# Designing a nanobody against a Microgastrinae Ig-like domain

## The starting design

The starting design is a 125-residue nanobody that lays its CDR3 loop along an Ig-like domain-containing protein from Microgastrinae.

Target, possibly one domain of the protein: MITAPVITDFVGSMLVSQDSTVVLPCLAQGEPKPKIIWQSFNGTITHKMNPRYEILSNGDLLISSLKWEDMGGYICIARSKLGEDRQSTFIYPVQNSRLT

Starting nanobody: QVQLVETGGGLVQTGGSLRLSCKASGRNASRYDMGWFRQAPGKERDFVAKIDSSGGSTTYADSVKGRFTISRDNASNMVYLLMNNLKPEDTAVYYCAALVLRPVRPYTYIYELYWGQGTQVTVSS

Predicted complex (target, then binder):
């Protein structure tokens, strides 16, 4: 049975310590299996454009050494020939003392 | 699933005081760390204050330290933000947030934020 993409796991907003490594989940269902693309306000996210950003094999976005300038919205796009679904995650990076 | 409802916003003069309230409901509402954020027009939502589930540990943004006090009453599932010595730059929509510990891969946990609807605070000159 073929089905359009649906994102089934993501985080709307998260509070994360600066200098940590964080993973933004984006799991999608669909047949055929959807491809996952991430975008920020600067456009499509690729490791070449910023080495601290890596899209993992399962579709999650990894951000290492989180910085203040990483604050913002990140859009996960699950895409196949049957269409697409989108969900966004907003990251609030905070100084470590605010989470301890 | 947690539900949050803020009350207590309004218009206040510079130097004045206001107390915001947040009613948290749902299973495990008393177990979450809770916080207040604010969003001024044209700006991103910004951190104001956080209180742990027991009420013993609090954290404040530098801009509000000494003026704002976060507290909670777990018997009633209420969270409060007492705002003293208000300034025009404190004008914003204030949001209550539940900080829900959530596992993420490949690393351990993050605080996912769940929001109320917000309450407007306007500080006049």
């Amino acid at each position: 049975m073929i089905t359009a993409p649906v994102i089934t796991d993501f985080v709307g907003s998260m509070l994360v310590s600066q200098d940590s490594t964080v993973v933004l989940p984006c799991l999608a269902q669909g047949e055929p299996k959807p491809k996952i693309i991430w975008q920020s306000f600067n456009g499509t996210i690729t490791h070449k454009m910023n080495p601290r950003y890596e899209i993992l094999s399962n579709g999650d976005l990894l951000i290492s050494s989180l910085k203040w300038e990483d604050m913002g919205g990140y859009i996960c796009i699950a895409r196949s020939k049957l269409g697409e679904d989108r969900q966004s995650t907003f990251i609030y990076p905070v100084q470590n003392s605010r989470l301890t | 699933q947690v539900q949050l409802v803020e009350t207590g916003g309004g218009l206040v003069q510079t130097g004045g005081s206001l107390r915001l309230s947040c009613k948290a409901s749902g299973r495990n509402a008393s177990r979450y760390d809770m916080g207040w954020f604010r969003q001024a027009p044209g700006k991103e939502r910004d951190f104001v204050a956080k209180i742990d589930s027991s009420g013993g540990s609090t954290t404040y943004a530098d801009s509000v330290k000494g003026r704002f006090t976060i507290s909670r009453d777990n018997a009633s599932n209420m969270v409060y933000l007492l705002m003293n010595n208000l300034k025009p730059e404190d004008t914003a929509v204030y949001y209550c947030a539940a900080l829900v510990l959530r596992p993420v891969r490949p690393y351990t946990y993050i605080y996912e934020l769940y929001w109320g609807q917000g309450t407007q605070v306007t500080v006049s000159s």

Numbering runs sequentially along each chain, without an antibody scheme. Nothing is measured in a laboratory: all structures and outcomes are computed predictions.

In CDR3, Tyr111 and Leu113 hydrogen-bond backbone to backbone with target Leu15 and Ser13, respectively. The binder's Arg102 forms a salt bridge with target Asp9, and its Arg105 with target Asp60. Framework residues Phe37, Arg45 and Trp115 gather around target Tyr92.

Each trial alters the working design, the best nanobody so far.

## Trial 1: Tyr111→Lys

Computed binding goes up with Tyr111→Lys, and the substitution is kept. The backbone hydrogen bond to target Leu15 survives, while contact with target Leu99 disappears, so the ring seems dispensable. Elsewhere, binder Lys50 reaches target Leu15, and contacts with target Met71 and Arg98 are lost. These exchanges do not clearly explain the gain.

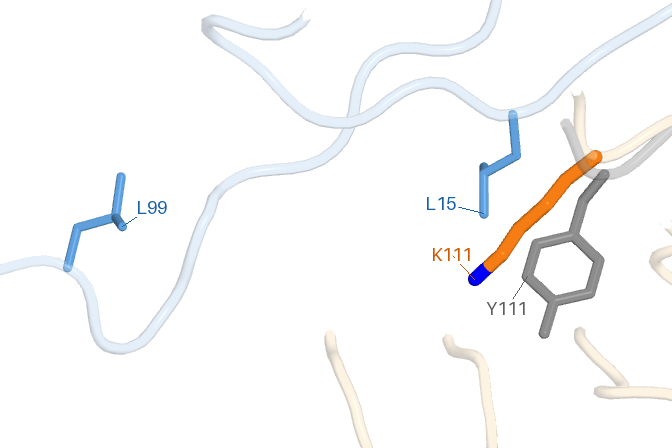
Tyr111→Lys, with the old side chain gray, the new one orange, and target Leu15 and Leu99 blue. Here and below, any dashes link polar atoms that lie close in one sampled model; the description keeps to bonds found in a majority of the models.

## Trial 2: Arg102→Ser and Leu113→Ser

Together, Arg102→Ser and Leu113→Ser are predicted to destabilize the complex greatly. Arg102 normally pairs with target Asp9, hydrogen-bonds to the Phe10 backbone and rests on Val11; Leu113 nestles among target Ser13, Met14, Leu15 and Tyr92. The variant cannot be placed reliably. Small, polar serine plausibly fills neither role.

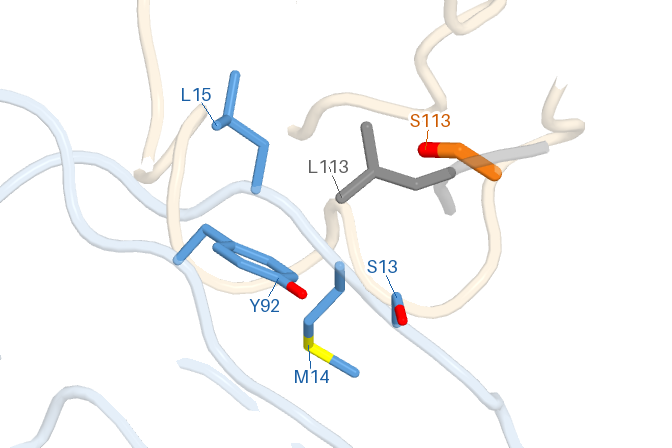
Leu113→Ser overlaid on the earlier pose, with target Ser13, Met14, Leu15 and Tyr92.

## Trial 3: Val104→Ile, Pro106→Asp and Ile110→Val

Val104→Ile, Pro106→Asp and Ile110→Val are jointly expected to enhance affinity, and all enter the working design. Position 104 still touches target Val23 and Pro25, position 106 still has no steady partner, and position 110 keeps target Met14 but loses Val11.

Nearby, binder Arg105 gains a salt bridge to target Asp9, and binder Tyr107 engages target Val23 and Asp60. The loop may be seated better, though no single substitution can take the credit.

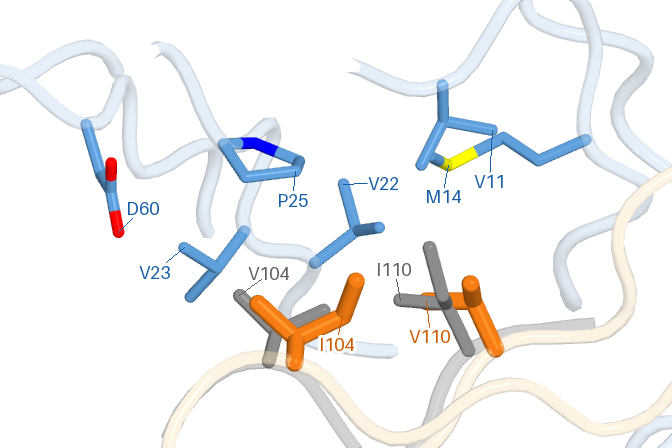
Ile110→Val and Val104→Ile, with target Val11, Met14, Val23, Pro25 and Asp60.

## Trial 4: Leu99→Arg and Lys111→Tyr

With Leu99→Arg and Lys111→Tyr, computed binding goes down sharply. Binder Leu99 lies against target Leu15, whereas arginine only grazes that residue and the target's own Leu99. Tyr111 regains its old contact, and binder Leu113 loses target Met14. Charge may suit this nonpolar spot poorly, but the trial also reverses an earlier gain.

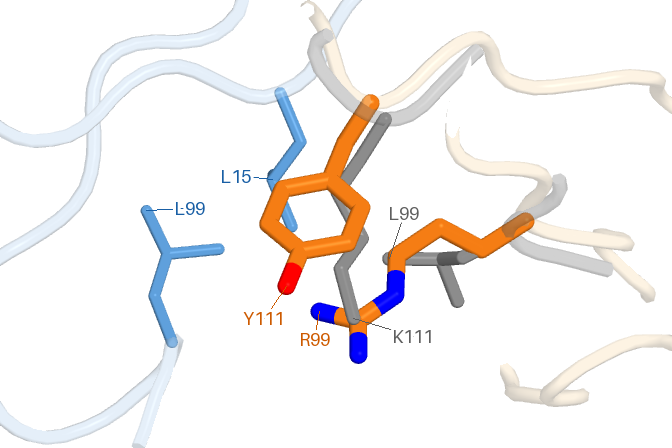
Lys111→Tyr and Leu99→Arg beside the target's Leu15 and Leu99.

## Trial 5: Leu99→Ile and Arg105→Lys

The pair Leu99→Ile and Arg105→Lys is predicted to be very harmful. Isoleucine only skims target Leu15, and lysine loses arginine's salt bridges to target Asp9 and Asp60. The nanobody shifts, and its Tyr107 lets go of target Val23 and Asp60. Preserving hydrophobicity and charge is apparently not enough; shape probably matters at one or both positions.

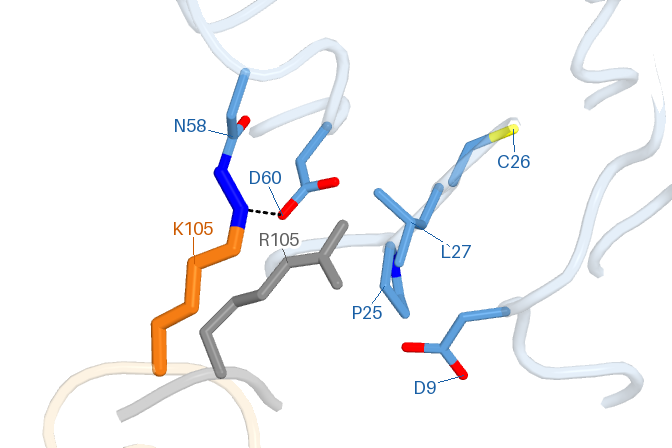
Arg105→Lys near target Asp9, Asn58 and Asp60.

## Trial 6: Arg102→Trp

On its own, Arg102→Trp is expected to reduce affinity greatly. No dependable pose emerges. Tryptophan is bulky and neutral, unable to replace the salt bridge to target Asp9, which suggests that arginine's polar interactions help anchor the loop.

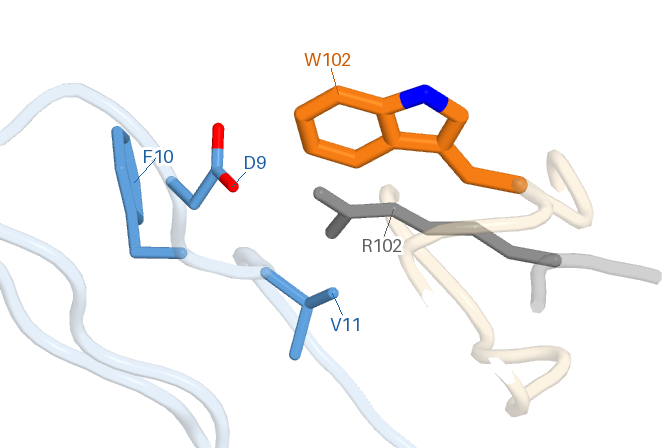
Arg102→Trp beside target Asp9, Phe10 and Val11.

## Trial 7: Glu112→Asp

Glu112→Asp is predicted to destabilize the complex severely, leaving the nanobody's placement uncertain. Glutamate leans on target Val11, and aspartate has the same charge with one methylene fewer. Reach or backbone preference may matter, but that modest contact does not explain so large an effect.

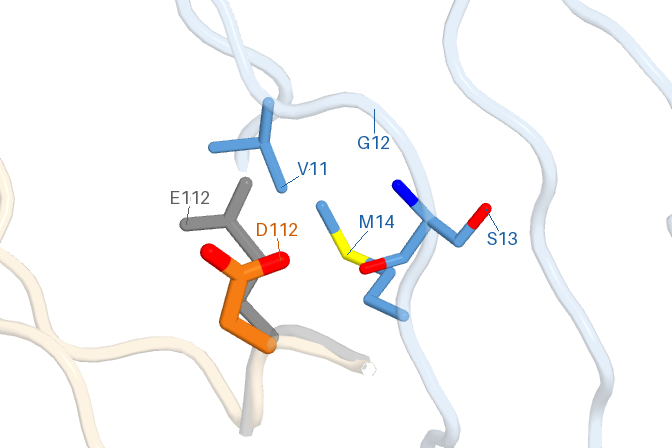
Glu112→Asp with target Val11, Gly12, Ser13 and Met14.

## Trial 8: Tyr107→Phe and Val110→Ala

Combining Tyr107→Phe with Val110→Ala is expected to hurt. Tyrosine sits against target Val23 and hydrogen-bonds to Asn58 and Asp60; phenylalanine, lacking the hydroxyl, holds no steady contact. Alanine only brushes target Val11 and Met14, where valine rests on Met14. Either loss could be responsible.

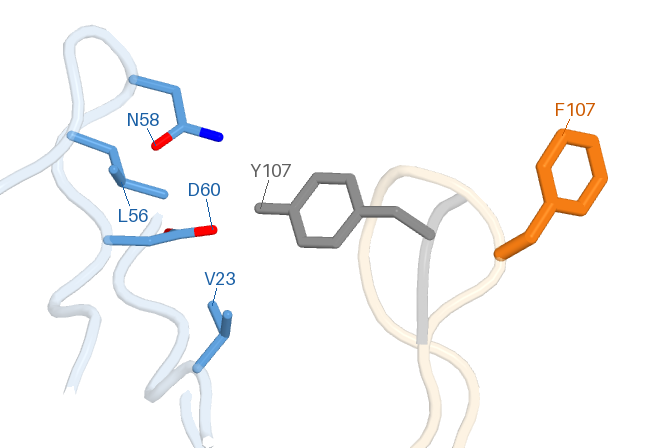
Tyr107→Phe near target Val23, Leu56, Asn58 and Asp60.

## Trial 9: Arg105→His, Glu112→Asp and Leu113→His

Computed binding goes down steeply with Arg105→His, Glu112→Asp and Leu113→His. The pose is too uncertain to read. Histidine, mostly neutral and fairly polar, seems a poor replacement for either a salt-bridging arginine or a nonpolar leucine, but Glu112→Asp alone already produces a large drop.

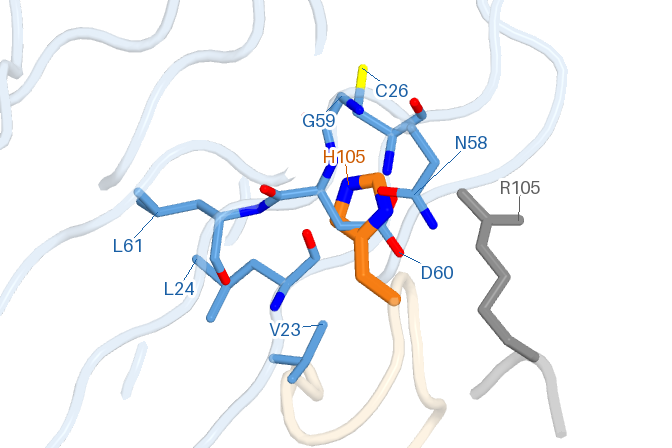
Arg105→His overlaid on the earlier pose, with target Val23, Asn58 and Asp60.

## Trial 10: Lys50→Asn, Leu99→Val and Leu113→Tyr

Lys50→Asn, Leu99→Val and Leu113→Tyr are predicted to be very harmful as a set. All the original residues, including Lys50 in CDR2, touch target Leu15. The variant docks differently: Asn50 and Tyr113 find no lasting partner, and Val99 just reaches target Thr21. Disturbing the cluster around Leu15 may be what displaces it.

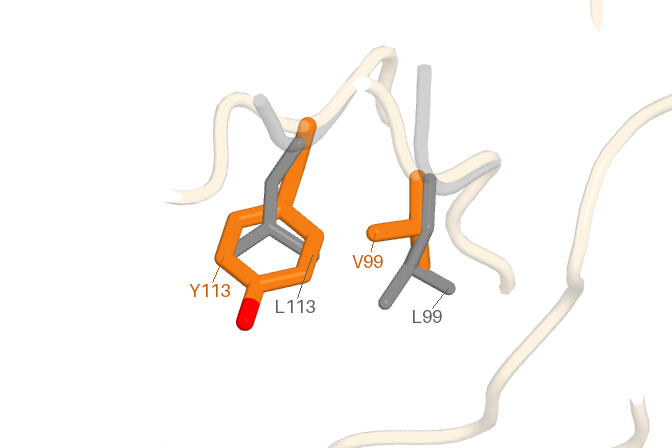
Leu113→Tyr and Leu99→Val, with the old binder overlaid on the new pose and no target residue near enough to draw.

## Trial 11: Arg105→Ser

Arg105→Ser alone is expected to hurt badly, and it yields no trustworthy pose. A short, neutral serine cannot bridge target Asp9 and Asp60, so the result points to those salt bridges as another anchor.

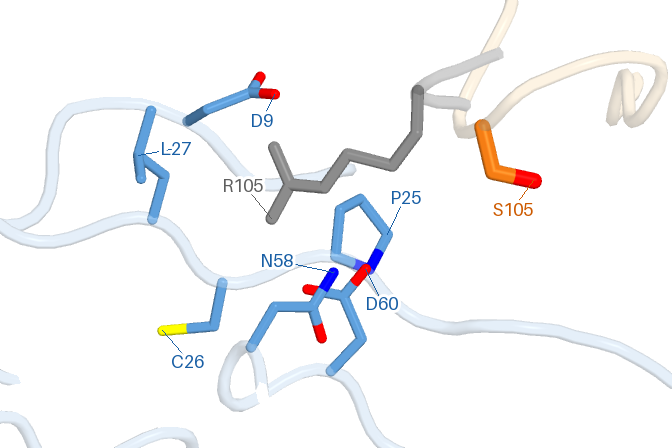
Arg105→Ser with target Asp9, Pro25, Asn58 and Asp60.

## Trial 12: Arg102→Tyr and Leu113→Gln

Introducing Arg102→Tyr with Leu113→Gln is expected to reduce affinity sharply. The complex has no well-defined arrangement. Tyrosine removes the charge facing target Asp9, while glutamine brings a polar amide to the position beside target Met14, Leu15 and Tyr92. Both may contribute.

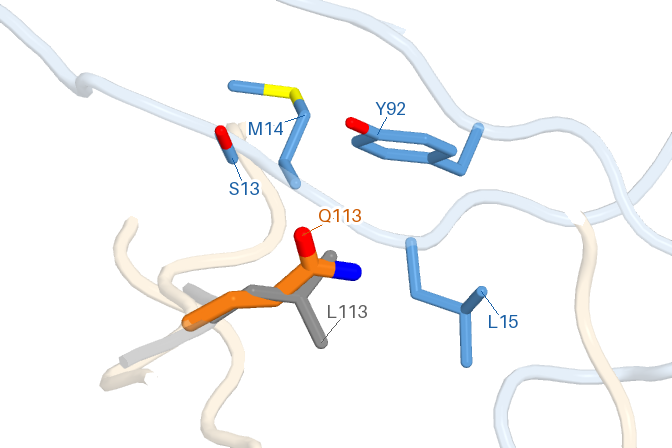
Leu113→Gln overlaid on the earlier pose, with target Ser13, Met14, Leu15 and Tyr92.

## Trial 13: Arg102→Lys and Leu113→Gly

Arg102→Lys and Leu113→Gly are predicted to destabilize the complex strongly, with no reliable placement. Lysine retains a charge that could meet target Asp9, though it lacks arginine's branched hydrogen-bonding group. Glycine removes leucine's side chain and may loosen the backbone that pairs with target Ser13. Whether lysine alone would serve remains open.

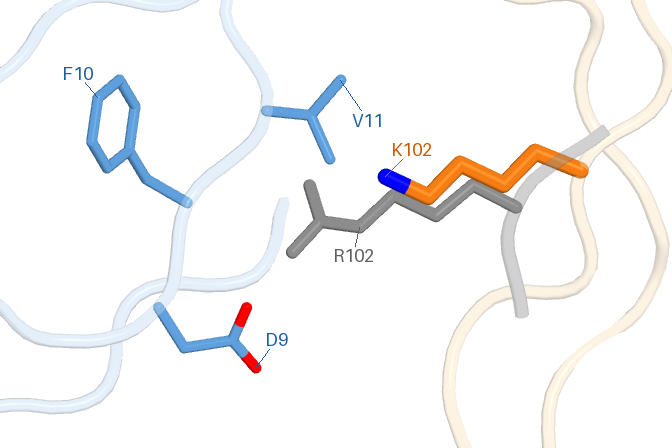
Arg102→Lys beside target Asp9, Phe10 and Val11.

## Trial 14: Arg102→Gly, Arg105→Lys and Glu112→Asp

With Arg102→Gly, Arg105→Lys and Glu112→Asp, computed binding goes far down. The original residues engage target Asp9, Phe10, Val11 and Asp60; their replacements cannot be located with confidence. Because Glu112→Asp is damaging by itself, little can be inferred about the other substitutions.

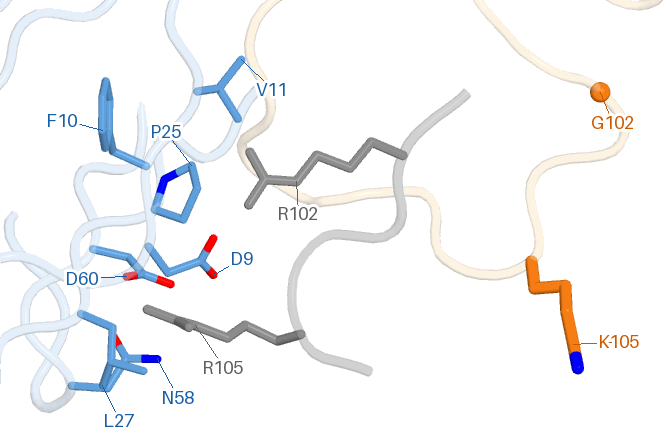
Arg105→Lys and Arg102→Gly overlaid on the earlier pose, with target Asp9, Phe10, Val11 and Asp60.

## Trial 15: Lys111→Arg and Leu113→Ile

Together, Lys111→Arg and Leu113→Ile are predicted to stabilize the complex, and both join the working design. Their backbone hydrogen bonds persist. Arg111 now also lies against target Leu15, Ile113 keeps all of leucine's partners, and binder Trp115 regains a hydrogen bond to target Ser13.

Isoleucine's preference for extended backbones may suit pairing with the target strand, or arginine's added contact may matter more. The trial does not separate them.

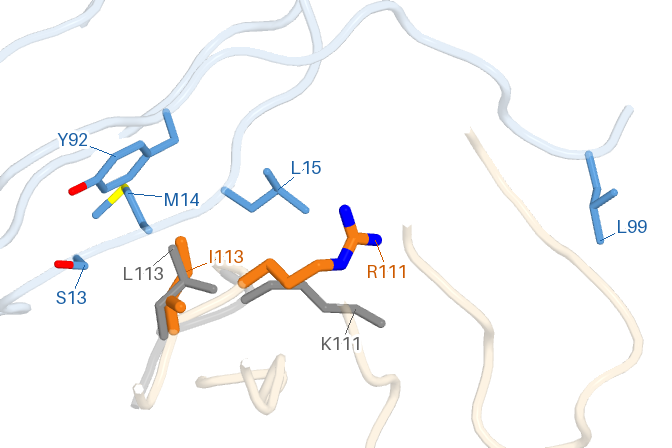
Leu113→Ile and Lys111→Arg with target Ser13, Met14, Leu15, Tyr92 and Leu99.

## Trial 16: Arg102→Asn, Tyr107→Asn and Val110→Gln

The combination of Arg102→Asn, Tyr107→Asn and Val110→Gln is predicted to be highly harmful, and the docking is unresolved. Neutral amides replace the charge at target Asp9, the ring at Val23 and the nonpolar contact at Met14. Any of these losses could matter.

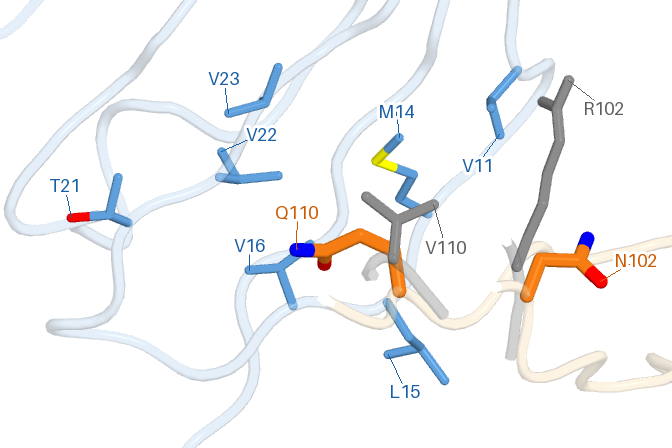
Val110→Gln and Arg102→Asn with target Val11, Met14 and Val23.

## Trial 17: Arg105→Ser, Val110→Asn and Ile113→Ser

Arg105→Ser, Val110→Asn and Ile113→Ser are expected to reduce affinity greatly, giving no credible pose. Arg105→Ser could account for this by itself. Making positions 110 and 113 polar probably also sacrifices their hydrophobic contact with target Met14.

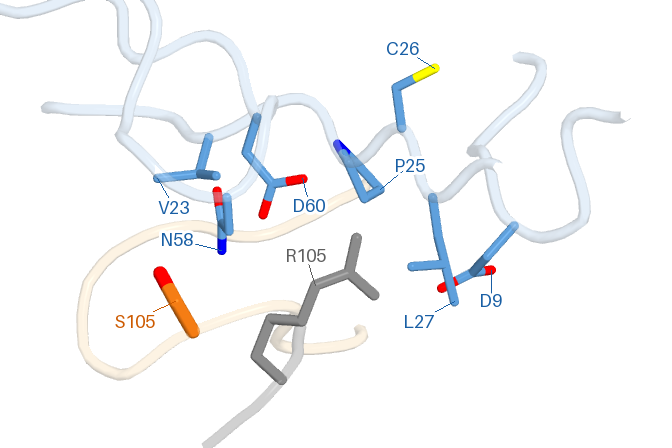
Arg105→Ser overlaid on the earlier pose, with target Asp9, Asn58 and Asp60.

## Trial 18: Ile104→Leu

Computed binding goes down with Ile104→Leu. In the working design isoleucine touches target Pro25, and leucine reaches Val23 as well. However, binder Tyr107 loses target Val23, binder Arg105 loses its salt bridge to target Asp9, and binder Leu99 leaves target Leu15. Moving the side-chain branch seems to gain a local contact at the expense of the wider loop.

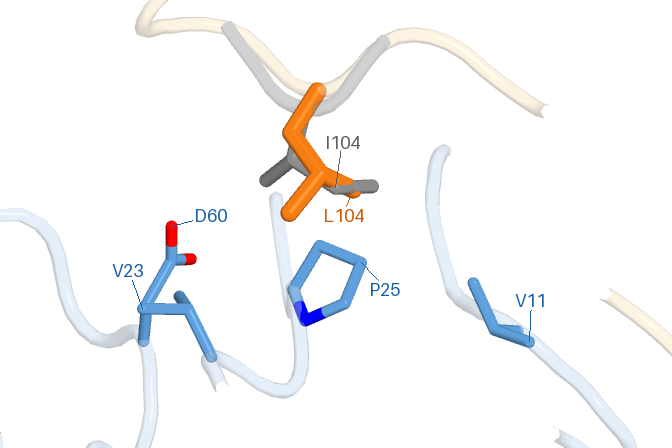
Ile104→Leu near target Val11, Val23, Pro25 and Asp60.

## Trial 19: Tyr107→Trp and Ile113→Thr

Pairing Tyr107→Trp with Ile113→Thr is expected to hurt severely, and the binding mode becomes uncertain. Tryptophan's larger ring may not reproduce tyrosine's hydrogen bonds to target Asn58 and Asp60. Threonine is β-branched like isoleucine but offers less nonpolar surface to target Met14, Leu15 and Tyr92.

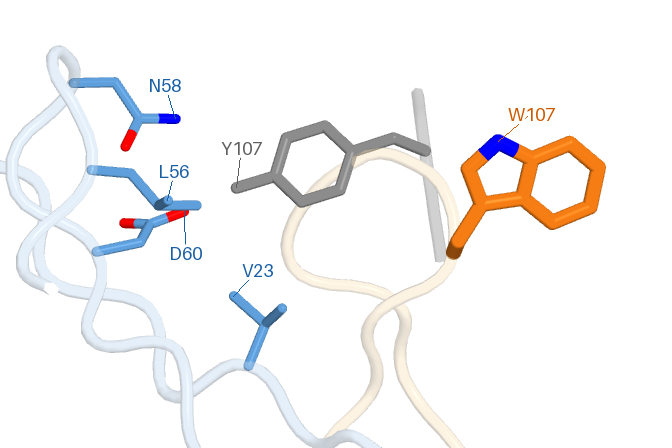
Tyr107→Trp overlaid on the earlier pose, with target Val23, Leu56, Asn58 and Asp60.

## The final design

The best design comes from trial 15, with computed binding far above the start and a confidently predicted interface. Relative to the starting nanobody, it carries Val104→Ile, Pro106→Asp, Ile110→Val, Tyr111→Arg and Leu113→Ile.

Final nanobody: QVQLVETGGGLVQTGGSLRLSCKASGRNASRYDMGWFRQAPGKERDFVAKIDSSGGSTTYADSVKGRFTISRDNASNMVYLLMNNLKPEDTAVYYCAALVLRPIRDYTYVREIYWGQGTQVTVSS

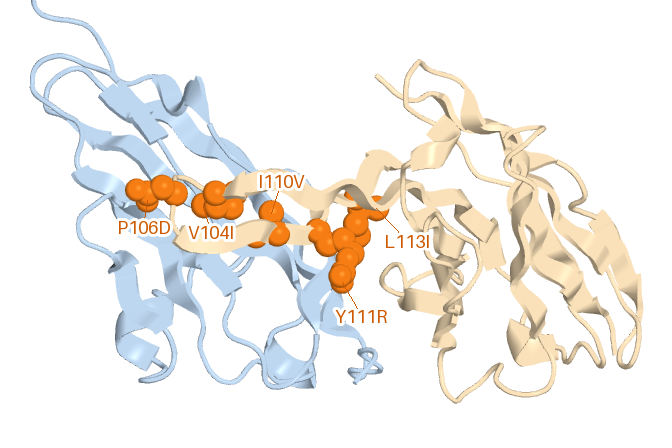
The final complex, with the target pale blue, the binder pale orange and side chains that differ from the start as orange spheres.

## What this target wants from a binder

The predictions favor arginines at binder positions 102 and 105, facing target Asp9 and, for 105, Asp60 too. They also favor glutamate over aspartate at 112 and isoleucine over leucine at 104. Single substitutions support each preference.

Along the target strand from Ser13 to Leu15, they favor backbone pairing through binder positions 111 and 113, with lysine or arginine at 111. Combined substitutions suggest, less firmly, isoleucine or leucine at 113, leucine at 99, valine at 110 and a hydrogen-bonding tyrosine at 107. The framework contacts around target Tyr92 persist but are untested.

The changes to avoid, by these predictions, are removing either anchoring arginine and making the nonpolar contacts very small or polar. Even conservative substitutions need checking, since one methylene or a moved branch can lower computed binding.